# Nanobody variants against a bacterial CHY-type domain-containing protein

Target, a bacterial CHY-type domain-containing protein or one domain of it: MKVYGLLVDDKTRCIHYHTDKDIVALKFKCCNKYYPCFECHAACELHEPEVWSKNESDELAVLCGICKKEHTITEYIGTNHCLQCGSRFNERCEDHYHLYFDV

Starting nanobody: EVQLLESGGGEVQPGGSLRLSCAASGFTFSSYYMSWYRQAPGKQREWVSVISTVGKTQYAESVKGRFTISRDNAKNTLYLQMSSLRAEDTAVYYCVRHDNYTVEVGERPSEYWGQGTLVTVKP

Structure prediction before any mutation:
């Protein structure tokens, strides 16, 4: 499993977001690639991103960079931590859900 | 052998301008994302700017509007035009080649770093 983008460590932190809680990567529907953030996708891809629709919320599209567990969109928006390893996610990501998901 | 050789550093007064260059060899320069990083004494390395293979650019908030990254693929050279320099811009500046394909999950990204060029903005 590969993560694309401008990564700075092995825990899916990137040049744009690299606090201790910035540990997720998101799968983009348009290319089926995991990127750490919207800005990484914009930097690396020529196509416009596609937002996951409401009826796709059971798709595995969120990766924990600590333990490599994939989460469904529903699982991710319903929690503030990884369901496998318990590592806490950045709560501020809620402000950016609309960039990735139609929820 | 991949080589990145920075030049253009020096002393400058506040409000001044300086252009850094990075001469690249040993790889297909036009195929790689390139960045500038900097490290001030006693501080962690800080990302400054990135330029894509097609010329798309992004900047750290602290340098937006003052710094311009560019590349000349025919000369295998990366540039950083710095203007409106401040004392806080004093650092060693590094040219960095990014791996456009990242690694398997849990592996560190592959990056190549130059040796750096010192920029000193006098107080």

The site took in the target's N-terminal strand (Lys2 to Tyr4), the loop that follows it (Gly5 to Asp10) and a helical patch bearing Ala43 and Cys44, along with Ile15, His16, Leu63 and Lys68. Numbering is sequential along each chain and follows no antibody scheme. All structures and changes in binding described here were computed predictions, with no measurement behind them. Each variant was compared with its parent, the best design up to that point.

## The CDR3 loop

Y101F was predicted to be tolerated, with no real gain, and Tyr101 stayed. The edit removed the hydroxyl from an aromatic side chain in the binder's CDR3. Neither parent nor variant could be placed reliably on the target, so there were no contacts to compare.

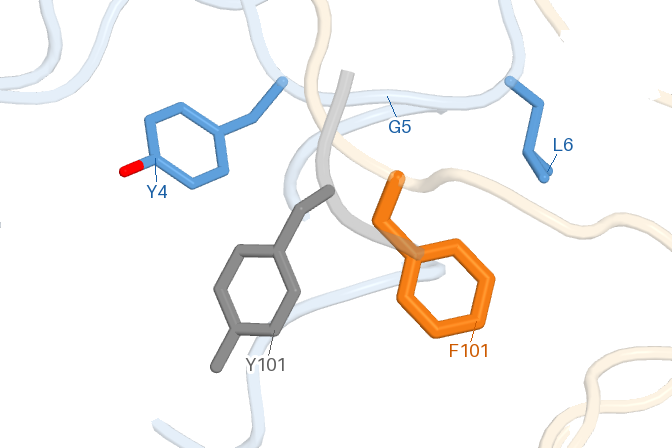
Y101F is shown with the old side chain in gray, the new one in orange, and target Tyr4, Gly5 and Leu6 in blue. Each close-up shows one of several predicted models, with close polar atoms joined by dashes; the discussion ignores those that don't recur across predictions.

E104D came out as neutral in the prediction and was not kept. Aspartate retained the negative charge on a side chain one carbon shorter, and the binding geometry remained uncertain.

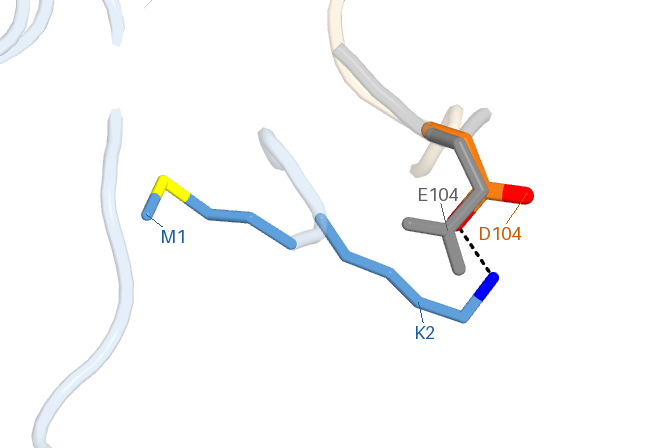
E104D is shown with target Met1 and Lys2.

H98L was predicted to be damaging and was dropped. It replaced a polar ring near the base of CDR3 with a branched hydrocarbon. Without a dependable model of either complex, the loss could not be traced to a contact.

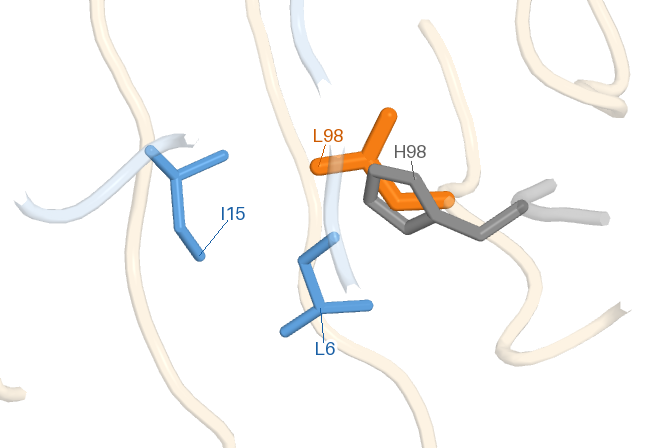
H98L appears with target Leu6 and Ile15.

V105I was predicted to be tolerated. Unlike its parent, this variant settled into a well-defined position: binder Ile105 made a backbone-to-backbone hydrogen bond with target Met1 and lay against target Met1, Val3, Leu63 and Lys68. That largely nonpolar surface suits an aliphatic side chain, but the clearer geometry brought no predicted advantage, and Val105 remained.

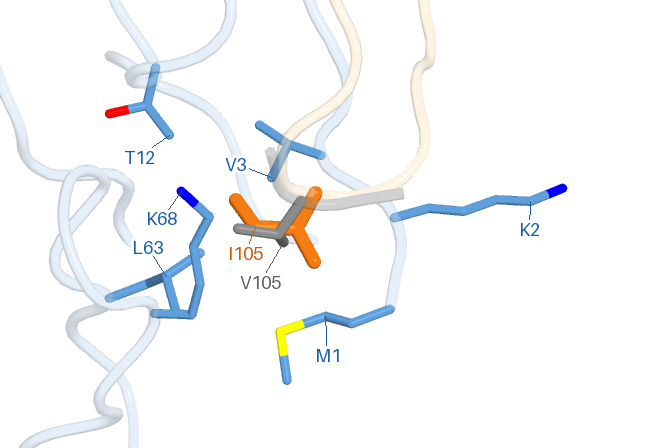
V105I is shown among target Met1, Lys2, Val3, Thr12, Leu63 and Lys68.

For H98V, the predicted effect was damaging, and His98 was retained. The complex was again too uncertain to interpret. Since both leucine and valine fell short, the position may depend on histidine's flat shape or its polarity.

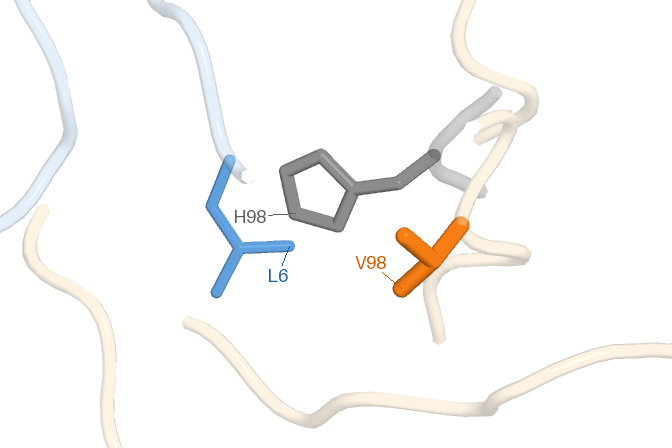
H98V is shown with target Leu6.

## CDR1 and the surface around target Leu6

Y33K was predicted to be damaging and was set aside. It exchanged an aromatic ring in the binder's CDR1 for a flexible, positively charged chain. Neither design had a trustworthy placement to explain the result.

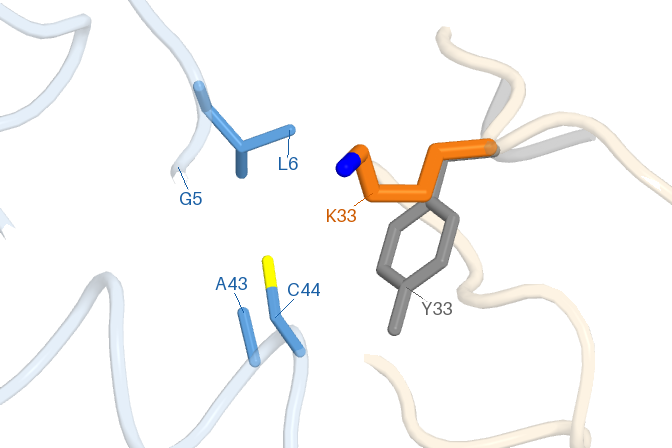
Y33K appears with target Gly5, Leu6, Ala43 and Cys44.

Y33F was predicted to be advantageous, and this variant became the parent. Where the Tyr33 design had no settled orientation, binder Phe33 rested against target Leu6 and Cys44. These side chains offer a hydrophobic surface, which plausibly suited a bare ring better than either tyrosine's hydroxyl or lysine's charge.

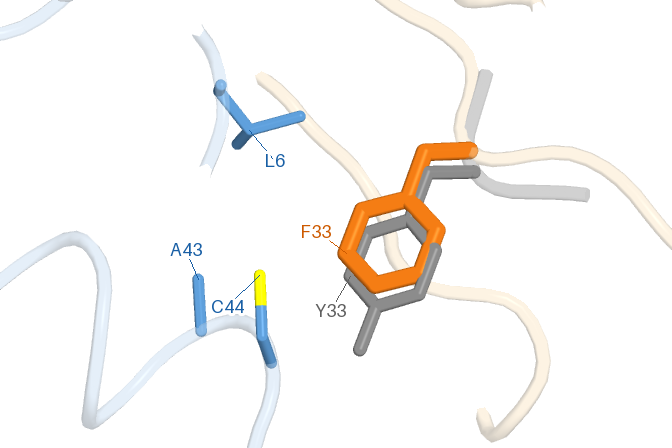
Y33F is shown with target Leu6, Ala43 and Cys44.

## CDR3 along the N-terminal strand and acidic loop

E107R, a charge reversal, was predicted to be tolerated and was not adopted. Both glutamate and arginine only grazed target Asp9 and Asp10, probably too loosely for charge to matter. Elsewhere, binder Thr102 gained contact with target Lys2 but lost its hydrogen bond to target Val3, and the backbone of binder Val105 lost its bond to target Lys68.

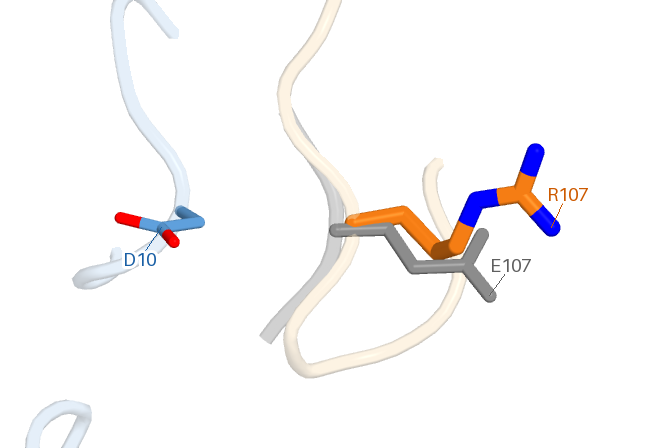
E107R is shown with target Asp10.

T102V was predicted to be strongly advantageous and was carried forward. Binder Thr102 had hydrogen-bonded to the backbone of target Val3 and leaned on Tyr4. Valine gave up that bond and touched both Lys2 and Tyr4, while binder Val50 lost contact with target Ile15.

Valine is close to threonine in shape, with a methyl in place of the hydroxyl. It may have better matched the tyrosine ring and the hydrocarbon stem of the lysine. A hydrogen bond at an interface can be worth little when its partners must first shed water.

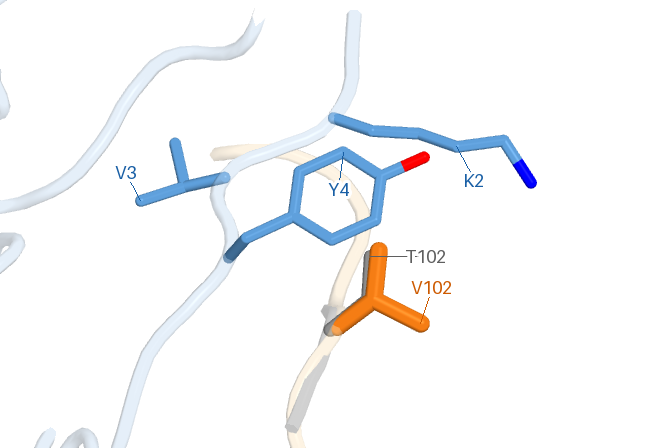
T102V appears beside target Lys2, Val3 and Tyr4.

R108K left predicted binding about level, so Arg108 stayed. The binder's arginine had lain against target Asp10 and formed a salt bridge with it. Lysine kept the contact without the bridge, suggesting that the ion pair contributed little.

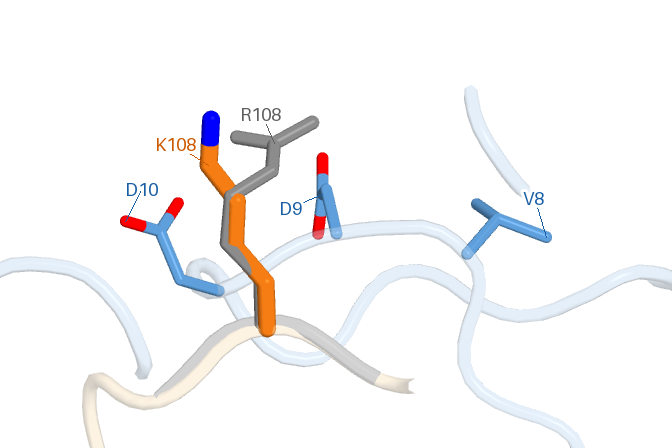
R108K is shown with target Val8, Asp9 and Asp10.

V102I was predicted to be damaging and was discarded. Isoleucine met the same target residues as valine, Lys2 and Tyr4, and binder Val50 regained contact with target Ile15. These contacts did not explain the loss, though the extra carbon on a β-branched side chain may have fitted awkwardly.

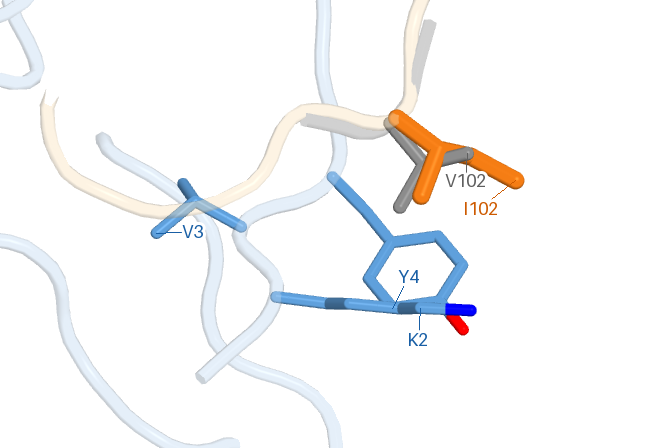
V102I is shown beside target Lys2, Val3 and Tyr4.

With V102F, the prediction was a tolerated change, and Val102 was kept. Phenylalanine also sat against target Lys2 and Tyr4. Because this larger residue was accommodated, bulk alone could not account for the isoleucine result; side-chain shape was the likelier distinction.

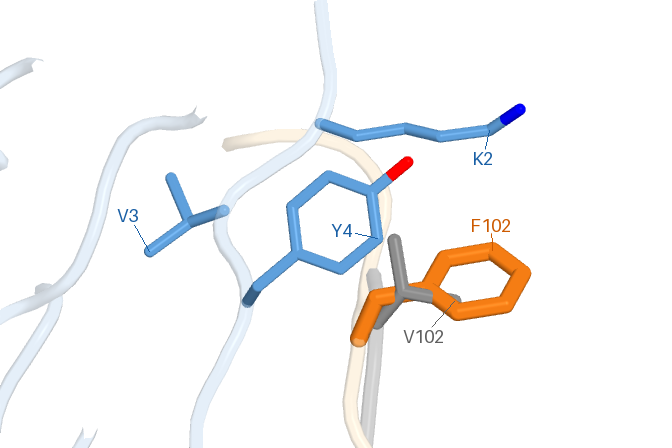
V102F appears with target Lys2, Val3 and Tyr4.

R108P was predicted to be severely damaging and was rejected. Proline lost the salt bridge and scarcely reached target Asp10. Other contacts shifted too: binder Gly106 gained a backbone-to-backbone hydrogen bond with Asp10, binder Val105 traded target Leu63 for Gly65, and binder Val50 touched target Ile15. Lysine had lost the bridge without penalty, so the likelier cause was proline's constrained backbone reshaping CDR3, perhaps together with the weaker packing at Asp10.

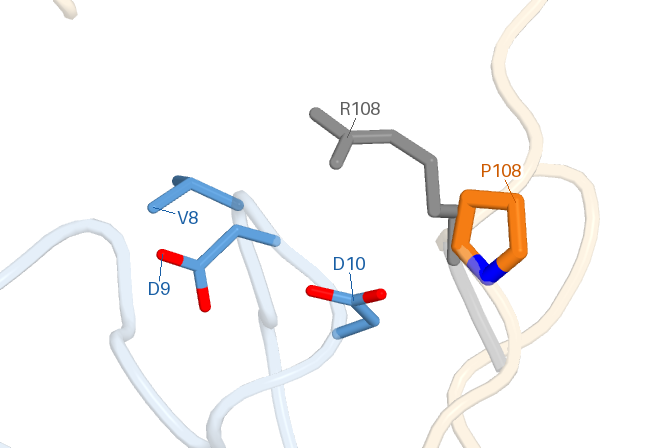
R108P is shown with target Val8, Asp9 and Asp10.

Y101V was predicted to be advantageous by a large margin and entered the parent. Binder Tyr101 had made a backbone-to-backbone hydrogen bond with target Gly5 and contacted target Cys44. Valine preserved the bond and lost the Cys44 contact, so the contacts alone did not account for the gain.

Valine favors an extended backbone and may have helped CDR3 lie along the target strand. Removing the ring may also have eased crowding. Either reading fits the neutral result of Y101F, although that edit was made on an earlier parent.

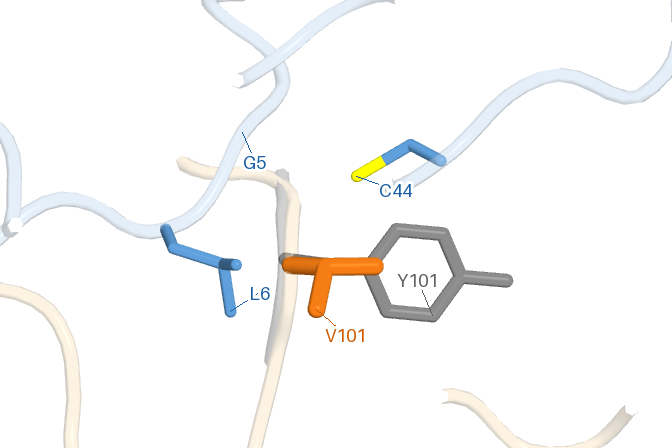
Y101V appears with target Gly5, Leu6 and Cys44.

## CDR2 and the helical patch

S52G was predicted to be tolerated, without benefit, and Ser52 remained. This CDR2 serine had only brushed target Ala43, and glycine made no consistent contact with the target. The side chain apparently added little to the interface.

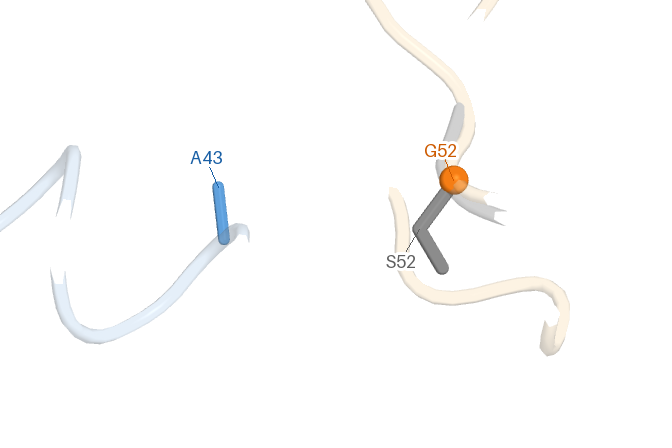
S52G is shown with target Ala43.

## CDR3 at target Asp9 and Asp10

R108E was predicted to be tolerated and was not taken forward. In this parent, binder Arg108 touched target Asp9 and Asp10 and formed a salt bridge with the latter. Glutamate still lay against Asp10, despite bringing like charges together. Along with the lysine result, this suggested that a flexible side chain mattered more here than its charge, possibly because water screened the interaction.

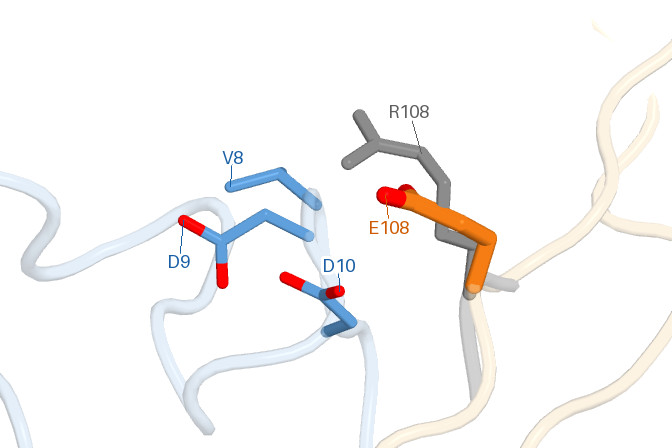
R108E is shown with target Val8, Asp9 and Asp10.

## The interface as a whole

The best design carried Y33F/Y101V/T102V. It was predicted to be far better than the starting nanobody, and its interface was modelled with confidence.

Final nanobody: EVQLLESGGGEVQPGGSLRLSCAASGFTFSSYFMSWYRQAPGKQREWVSVISTVGKTQYAESVKGRFTISRDNAKNTLYLQMSSLRAEDTAVYYCVRHDNVVVEVGERPSEYWGQGTLVTVKP

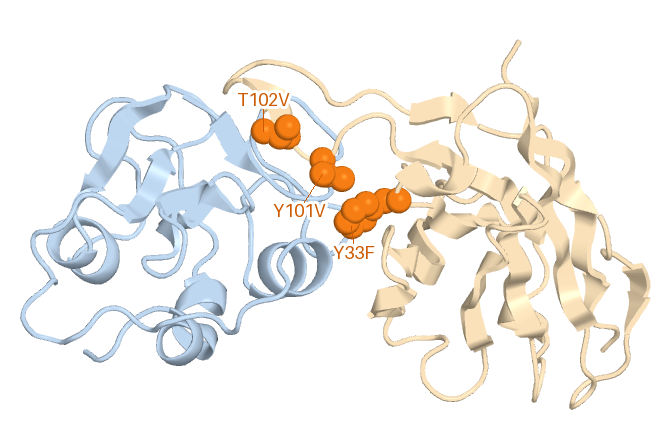
The whole complex is shown with the target in pale blue, the binder in pale orange and the Y33F/Y101V/T102V side chains as orange spheres.

The predictions favored a CDR3 that ran along the target's N-terminal segment, with binder Val101, Val103 and Val105 pairing backbone to backbone with target Gly5, Val3 and Met1, respectively. Valine was preferred over tyrosine at binder position 101. Position 102 did best with valine or phenylalanine against target Lys2 and Tyr4, while 105 accepted valine or isoleucine near target Met1, Leu63 and Lys68.

Around target Leu6, the favored binder residues were phenylalanine at 33, which also reached target Ala43 and Cys44, and histidine at 98. Other modelled contacts were never tested by an edit. Binder Trp47 covered target Ile15 and His16, and binder Pro109 lay along target Leu7 to Asp9. In CDR2, Lys56 hydrogen-bonded to the target backbone at Ala42 and Glu45, and Gln58 bonded to target His16 and the backbone of Glu39.

The predictions argued against lysine at binder position 33, leucine or valine at 98, threonine or isoleucine at 102, and especially proline at 108. They gave no reward for matching the target's acidic loop with positive charge at 107 or 108. What they favored was well-shaped nonpolar side chains at 33, 101 and 102, on a binder whose CDR3 backbone could pair with the target strand.